# Fitting a nanobody to an ArsR family regulator

How does a protein grip a surface that is both greasy and charged? That was the problem posed by this ArsR family transcriptional regulator, whose largely helical site mixed leucines and isoleucines with acidic and basic side chains. A nanobody had to cover the hydrocarbon without stranding the charges. Every structure and binding change here came from computer modelling, and none was measured.

The target: MPKISTEKKDKIKEQIIFYLYSIFPKQIFTSDIAKELARDEEFIKDLLRDLEKNELVVKIKKNPQGTEYIRRSRWRISNKAHEIYQRSQKKSFTSEDI

The starting nanobody: QVQLVESGGGLVQSGDSLRLSCTASGRIIRFFNVGWYRQAPGKRRELVADITRDGSTTYADSVKGRFTISRDNTKDTVYLQMNSLKPEDTAVYYCNARIRILSIDYWGKGTQVTVSS

In silico complex, binder last:
Amino acid sequence: MPKISTEKKDKIKEQIIFYLYSIFPKQIFTSDIAKELARDEEFIKDLLRDLEKNELVVKIKKNPQGTEYIRRSRWRISNKAHEIYQRSQKKSFTSEDI
Amino acid sequence: QVQLVESGGGLVQSGDSLRLSCTASGRIIRFFNVGWYRQAPGKRRELVADITRDGSTTYADSVKGRFTISRDNTKDTVYLQMNSLKPEDTAVYYCNARIRILSIDYWGKGTQVTVSS
């Protein structure tokens, strides 16, 4: 199996986060994320598990009716990661001193 | 912007202890790797201690056995316990908080620690 560097994996994780941030609070399937980024679905799933371990995304197993999706998971950026990321993106032009 | 507020600095005598605090707001510190750095006048800023979000710690050789870094995520705070202080520990102490995947790197304004002989 070919190796992918930690730096390249981190860049793709950043792309996943940016995409999920842009559609927040929408939940989407692993396959939809993979399609958007033009990447292999199993590779994207592995990266999502790492992001979930770090609490940057949440996995949703239940549909709106409360039943679990046995074979498919939906994902979104976590509320707290969204808050943190939103704060980091907005204030580069503010005149506030540290 | 994440604001980091250092506190606990002051003037003490050689052999004394101090505990520095680095506090964020919003219950967010659990996402950050956090480090304490210090800078004495005319010197480069140097790493003193680092704690990762999962609790691994690293210390500068000059402070091993005397300083302890710890985190309390429920209080949104990272601590530096400084024991057996020496005049050479005199510096401004800065808190640094980072999340690599989000390209986030924040610094506090610093707190002065002065150790008289």
């Amino acid at each position: 199996m070919p190796k992918i560097s930690t730096e390249k994996k981190d860049k793709i994780k950043e792309q996943i986060i940016f995409y999920l941030y842009s559609i927040f609070p929408k939940q989407i399937f692993t396959s939809d994320i993979a399609k958007e980024l033009a990447r292999d679905e199993e590779f994207i799933k592995d990266l999502l598990r790492d992001l979930e371990k770090n609490e940057l995304v949440v996995k949703i197993k239940k549909n709106p009716q409360g039943t679990e999706y046995i074979r498919r998971s939906r994902w979104r950026i976590s509320n707290k990661a969204h808050e943190i990321y939103q704060r980091s993106q907005k204030k580069s032009f503010t005149s506030e001193d540290i | 912007q994440v604001q980091l507020v250092e506190s606990g600095g002051g003037l003490v005598q050689s052999g004394d202890s101090l505990r520095l605090s680095c506090t964020a707001s919003g219950r967010i510190i659990r996402f950050f790797n956090v480090g304490w750095y210090r800078q004495a006048p005319g010197k480069r800023r140097e790493l003193v201690a680092d704690i990762t979000r999962d609790g691994s710690t690293t210390y500068a050789d000059s402070v091993k056995g005397r300083f302890t870094i710890s985190r309390d995520n429920t209080k949104d705070t990272v601590y530096l316990q400084m024991n057996s202080l020496k005049p050479e520990d005199t510096a401004v102490y800065y808190c640094n908080a980072r999340i690599r995947i989000l390209s986030i790197d924040y610094w506090g304004k610093g707190t002065q620690v002065t150790v008289s002989s």

Numbering is sequential along each chain and follows no antibody scheme. At the start, the binder's CDR1 loop lay against the target's E55, K80 and I84, while CDR2 reached N54 and E55. CDR3 spanned the target from D10 and K13 to Y85 and S88. Each round was compared with the best design so far, the reference.

## R to I at position 27, R to G at 30, F to W at 31, R to H at 100

Three swaps changed CDR1 and one changed CDR3, and what followed for predicted binding was impairment. No reliable pose emerged. In the reference, the binder's R27 had grazed the target's K80, R30 and R100 had formed salt bridges with E55 and D10, and F31 had rested on E55, K80 and I84. Lost charges or the bulkier ring could have been responsible, and the starting design stayed.

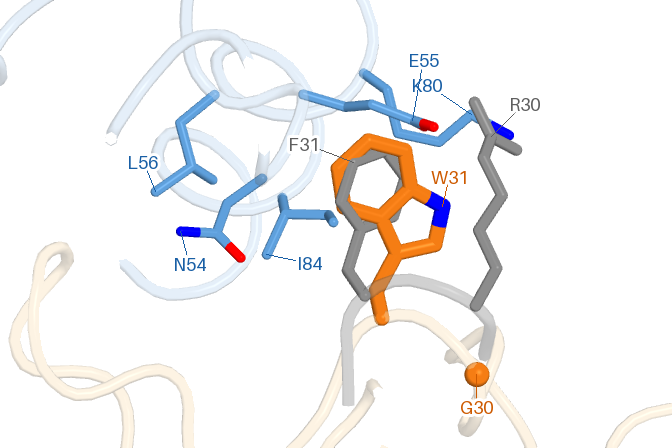
F to W at position 31 and R to G at 30 near the target's E55, K80 and I84, with old side chains gray, new ones orange and target residues blue. Throughout, dashed lines are the polar contacts of just the one model drawn; the discussion ignores those that don't recur across predictions.

## Y to F at position 106

Once this CDR3 swap was introduced, the modelled binder was neither tighter nor weaker. Without its hydroxyl, the ring settled against the target's S88, which it had only brushed before. Elsewhere the binder gained some packing but lost a backbone hydrogen bond from Q1 to the target's R87. The changes may have cancelled, and the reference stood.

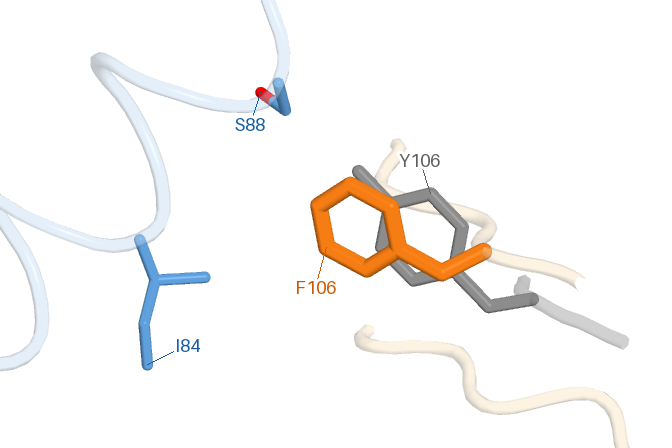
Y to F at position 106, beside the target's I84 and S88.

## S to R at position 103

The takeaway for this CDR3 swap was that predicted binding improved. Serine had hardly reached the target's E14, whereas the long, positive arginine lay along it and formed a salt bridge. The binder's I101 also gained contact with E14, although Q1 lost its bond to the target's R87. Reaching that acid was the likely benefit, and this became the reference.

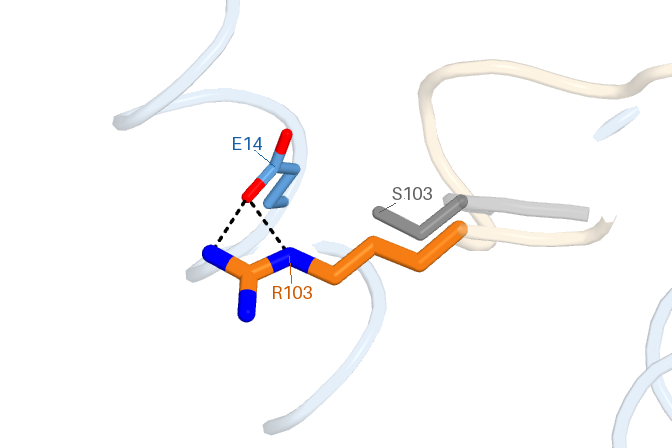
S to R at position 103, beside the target's E14.

## R to K at position 103

The lysine swap was neutral for predicted affinity. Like arginine, it lay against the target's E14 and made the salt bridge, suggesting that either long cation would serve. The binder's R53 lost a hydrogen bond to the backbone of the target's N54, at no evident cost. Arginine was retained.

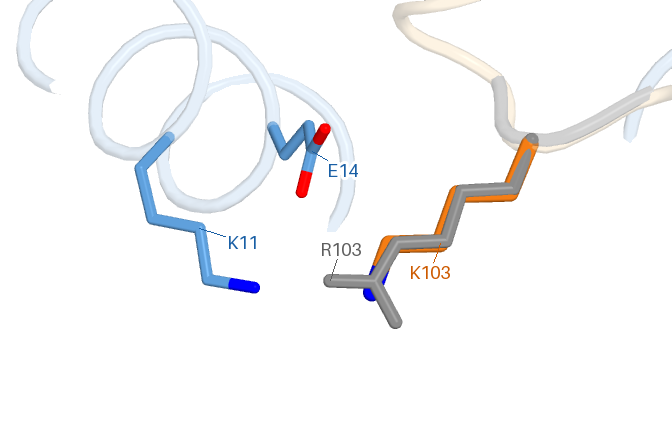
R to K at position 103, near the target's K11 and E14.

## R to Y at position 100

CDR3 was changed by this swap, and predicted binding was impaired. Arginine had both touched the target's D10 and paired with its charge. Tyrosine kept the contact but could not make the salt bridge, so charge seemed to matter here. The reference kept R100.

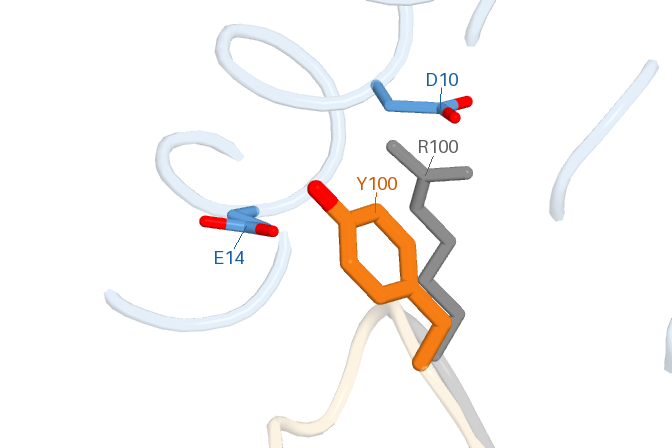
R to Y at position 100, near the target's D10 and E14.

## F to L at position 32

With this CDR1 swap, the binder was predicted to be much weaker. Phenylalanine had only skimmed the target's I84, and leucine made no lasting contact. The binder's L102 gained packing on the target's A81 and I84, while R53 lost its salt bridge to E55 and its bond to the N54 backbone. Those indirect losses may have mattered in this setting, since the local contact hardly explained the drop. The swap was set aside.

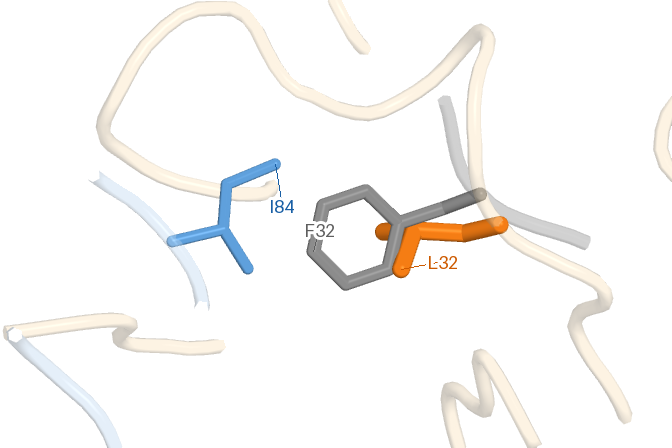
F to L at position 32, beside the target's I84.

## I to V at position 99

The takeaway for this CDR3 swap was that predicted binding deteriorated sharply. Isoleucine had made only glancing contact with the target's L56 and I84, yet removing one methylene left no dependable pose. The contacts did not explain this, though the residue may have helped to shape the loop. The reference was unchanged.

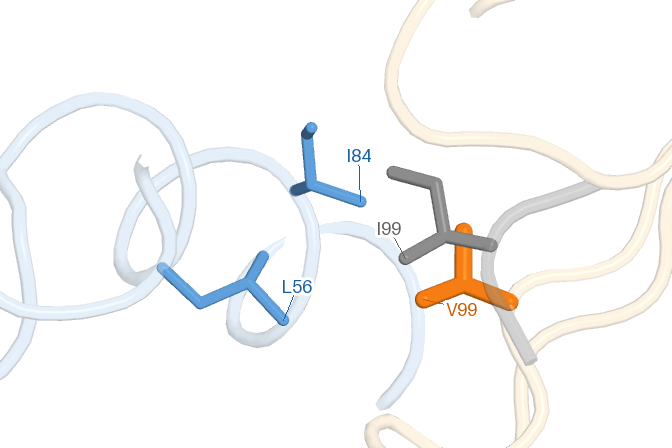
I to V at position 99, with the target's L56 and I84.

## R to I at position 103

This swap reduced predicted affinity. Isoleucine still touched the target's E14 but had no charge to offer it. The binder's I101 also lost contact with E14, and R53 lost its salt bridge to the target's E55. Serine, lysine and isoleucine together suggested that position 103 favored a cation while it faced E14, and arginine stayed.

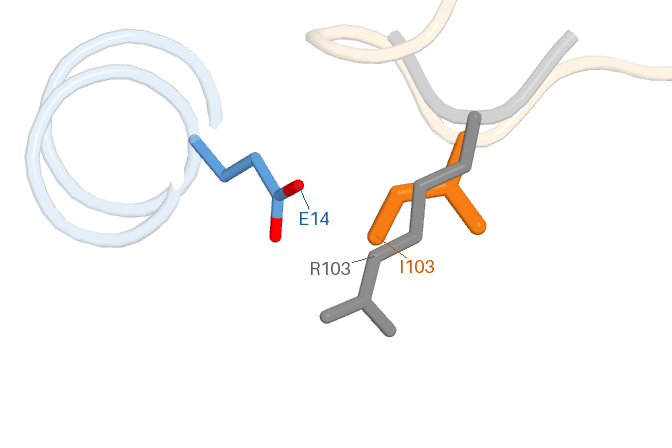
R to I at position 103, beside the target's E14.

## I to A at position 104

This swap trimmed a CDR3 side chain, and what followed was enhanced predicted binding. Isoleucine had pressed on the target's I84 and S88, which alanine scarcely touched.

So why would less be better? The neighbors offered a clue. The binder's L102 gained packing on the target's L56 and A81, and R100 took over the E14 salt bridge from R103, though R53 lost its bridge to E55. Removing bulk probably let the loop seat differently. This became the reference, with R103 now lying on the target's Y85 and hydrogen bonding to S88 through the backbone.

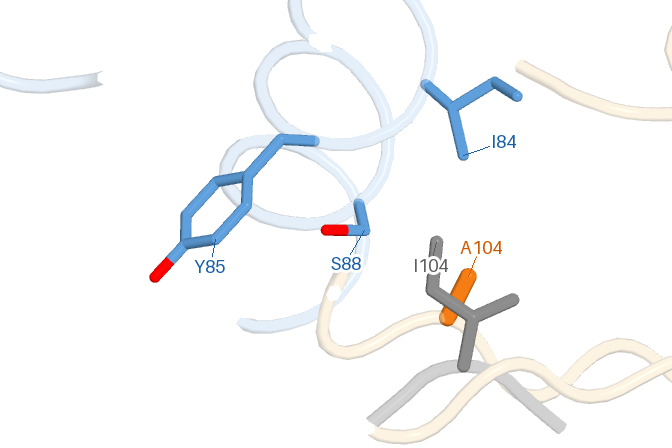
I to A at position 104, near the target's I84, Y85 and S88.

## I to L at position 29, D to G at 54, I to H at 99, R to T at 103

Once these swaps across all three loops were introduced, the modelled binder became far weaker. Positions 29 and 54 had no stable target contact before or after, and H99 grazed the target's L56 as isoleucine had. T103 kept the backbone bond to the target's S88 and added another hydrogen bond, but left Y85.

The binder's G26 also lost its backbone bond to the target's K80, while R30 came close to that like charge. No single swap could be blamed, and none was kept.

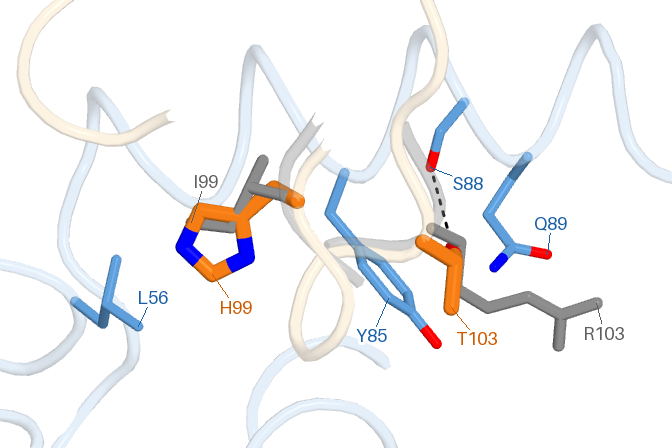
R to T at position 103 and I to H at 99, with the target's L56, Y85 and S88.

## R to S at position 30, F to L at 32, I to L at 99, Y to F at 106

The takeaway for these CDR1 and CDR3 swaps was that predicted binding improved. S30 gave up the salt bridge to the target's E55, and the binder's R53 regained one. L32 kept contact with the target's I84, and L99 still just brushed L56. F106 lay against I84, R87 and S88, which tyrosine had touched only lightly, and the binder's S25 gained a backbone bond to R87.

On earlier references, L32 alone had been very costly and F106 alone neutral, so context evidently mattered. The credit belonged to the group, and all four entered the new reference.

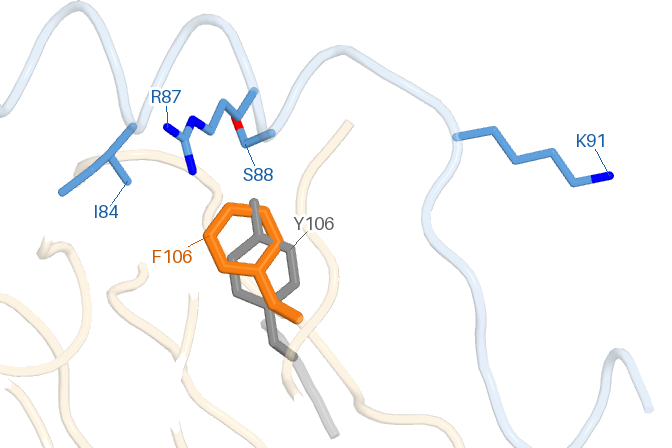
Y to F at position 106, with the target's I84, R87, S88 and K91.

## F to G at position 31

This CDR1 swap greatly reduced predicted affinity. The ring had covered the target's L56 and I84 and lain against E55 and K80, whose side chains offer hydrocarbon as well as charge. Glycine merely grazed N54. The pose shifted, bringing the binder's R53 near the target's D10 but also near the like charge of K13. The ring appeared to be an anchor, and it was retained.

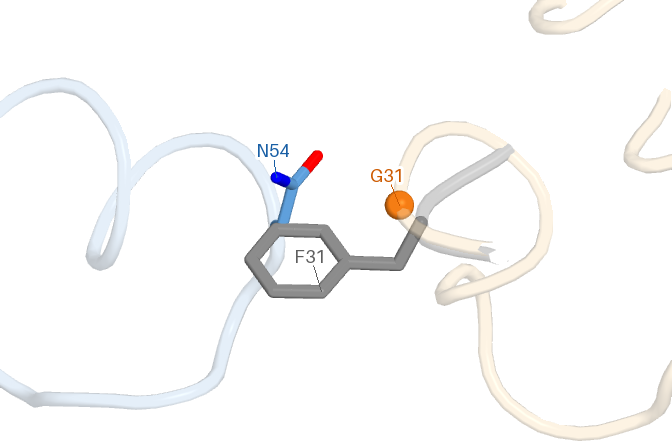
F to G at position 31 near the target's N54, with the old binder laid onto the new pose.

## F to W at position 31, R to Y at 100, R to T at 103, F to V at 106

These swaps changed CDR1 and CDR3, and predicted binding was severely impaired, with no trustworthy pose. They had altered the ring over the target's L56, the salt bridge to E14, and side chains resting on Y85 and R87. Tyrosine at 100 had hurt on its own earlier, but the loss here could not be apportioned. The reference stood.

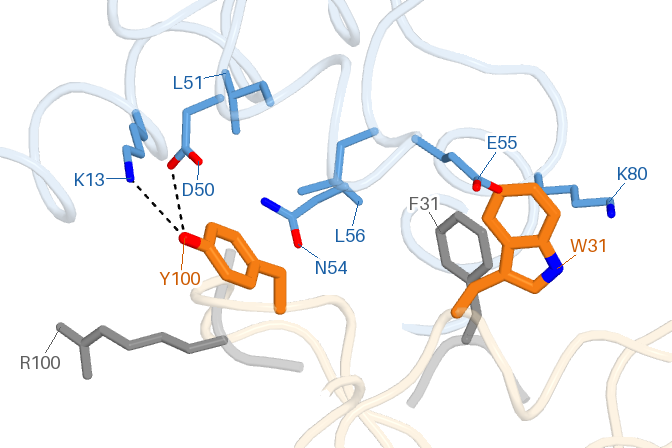
F to W at position 31 and R to Y at 100, with target residues including K13, E55, L56 and K80.

## L to V at position 102

With this CDR3 swap, the binder was predicted to be much weaker. Leucine had reached the target's L56, A81, I84 and Y85 and made a backbone hydrogen bond to S88. Valine touched only I17 and Y85, and the pose moved. New salt bridges from the binder's R100 and R103 to the target's D10 and E14 did not compensate. The shorter side chain probably could not fill this hydrophobic patch, so leucine stayed.

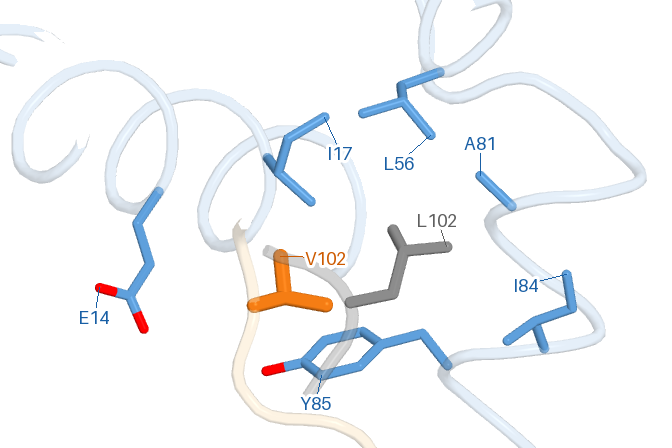
L to V at position 102, among the target's I17, L56, A81, I84 and Y85.

## R to L at position 103

The takeaway for this swap was that predicted binding held steady. Leucine preserved the packing on the target's Y85 and the backbone bond to S88, to which the binder's A104 added another. Isoleucine had been costly here when the position faced the target's E14. Beside Y85, the charge appeared dispensable. With no gain, the reference kept arginine.

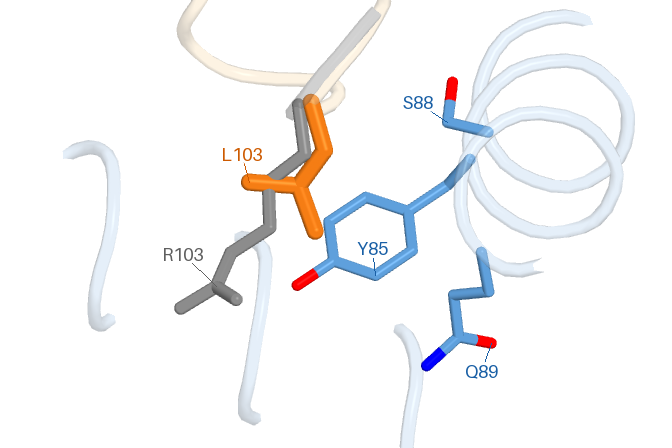
R to L at position 103, near the target's Y85, S88 and Q89.

## F to Y at position 31, L to F at 32, R to L at 103, F to Y at 106

These CDR1 and CDR3 swaps greatly reduced predicted affinity. Y31 lost contact with the target's E55, F32 only skimmed I84, and L103 kept Y85 but lost the S88 bond. Y106 hydrogen bonded to S88 while giving up packing on I84 and R87. The binder's S25, G26 and R53 also lost polar links to the target.

Since L103 alone had been neutral, suspicion fell on the three aromatic swaps or the combination. All were discarded.

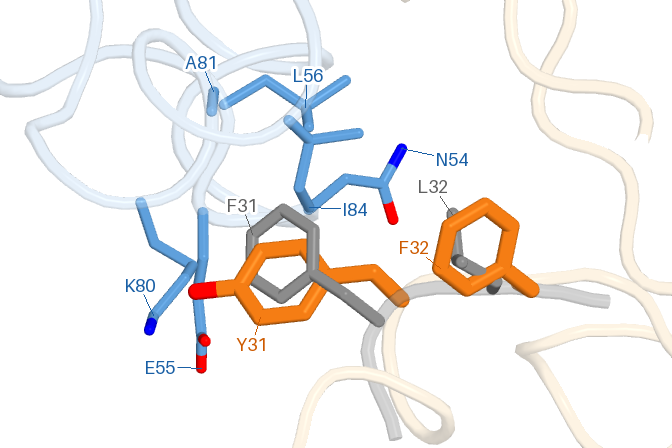
F to Y at position 31 and L to F at 32, near the target's E55, L56, K80 and I84.

## F to M at position 31, L to G at 99, L to G at 102, R to F at 103

CDR1 and CDR3 were changed by these swaps, and what followed was a large impairment of predicted binding. The binder adopted a different pose. M31 left the target's L56 and I84 for Q15 and Y19, G99 grazed E36 in place of L56, G102 had no persistent contact, and F103 left Y85 for the target's I23, I28 and D32. Losing F31 and L102 together plausibly removed the hold on the original site. The reference remained.

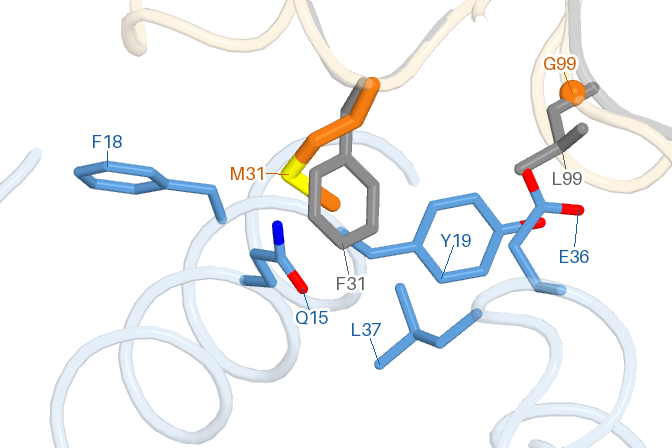
F to M at position 31 and L to G at 99 near the target's Q15, Y19 and E36, with the old binder laid onto the new pose.

## The resulting design

The best design overall carried R to S at position 30, F to L at 32, I to L at 99, S to R at 103, I to A at 104 and Y to F at 106. It was predicted to bind far better than the start, with a confidently modelled interface.

Its sequence: QVQLVESGGGLVQSGDSLRLSCTASGRIISFLNVGWYRQAPGKRRELVADITRDGSTTYADSVKGRFTISRDNTKDTVYLQMNSLKPEDTAVYYCNARLRILRADFWGKGTQVTVSS

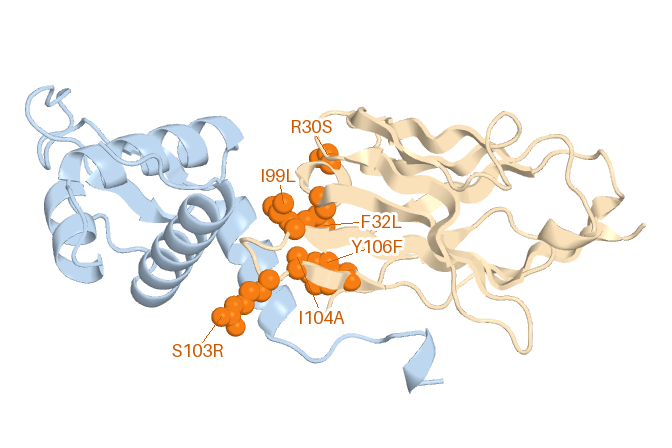
The whole final complex, with the target pale blue, the binder pale orange and side chains that differ from the start as orange spheres.

## What this target wanted

The predictions favored a hydrophobic center over the target's L56 and I84, supplied by phenylalanine at binder position 31 and leucine at 102. The binder's I101 extended that cover to the target's I17, while L32 and F106 added contact with I84, although those two helped only as part of a group.

At the edges, the predictions favored a cation at binder position 100 for the target's D10 or E14. The binder's R53 served N54 and E55, but was never varied. A small residue at 104 seemed to let CDR3 settle, after which either arginine or leucine at 103 could rest on the target's Y85.

The changes to avoid were shrinking binder positions 31 or 102, neutralizing 100, and shortening 99 to valine. Tryptophan and tyrosine at 31 were also suspect, though tested only alongside other swaps. Throughout, the predictions favored side chains that suited their neighbors as well as the target.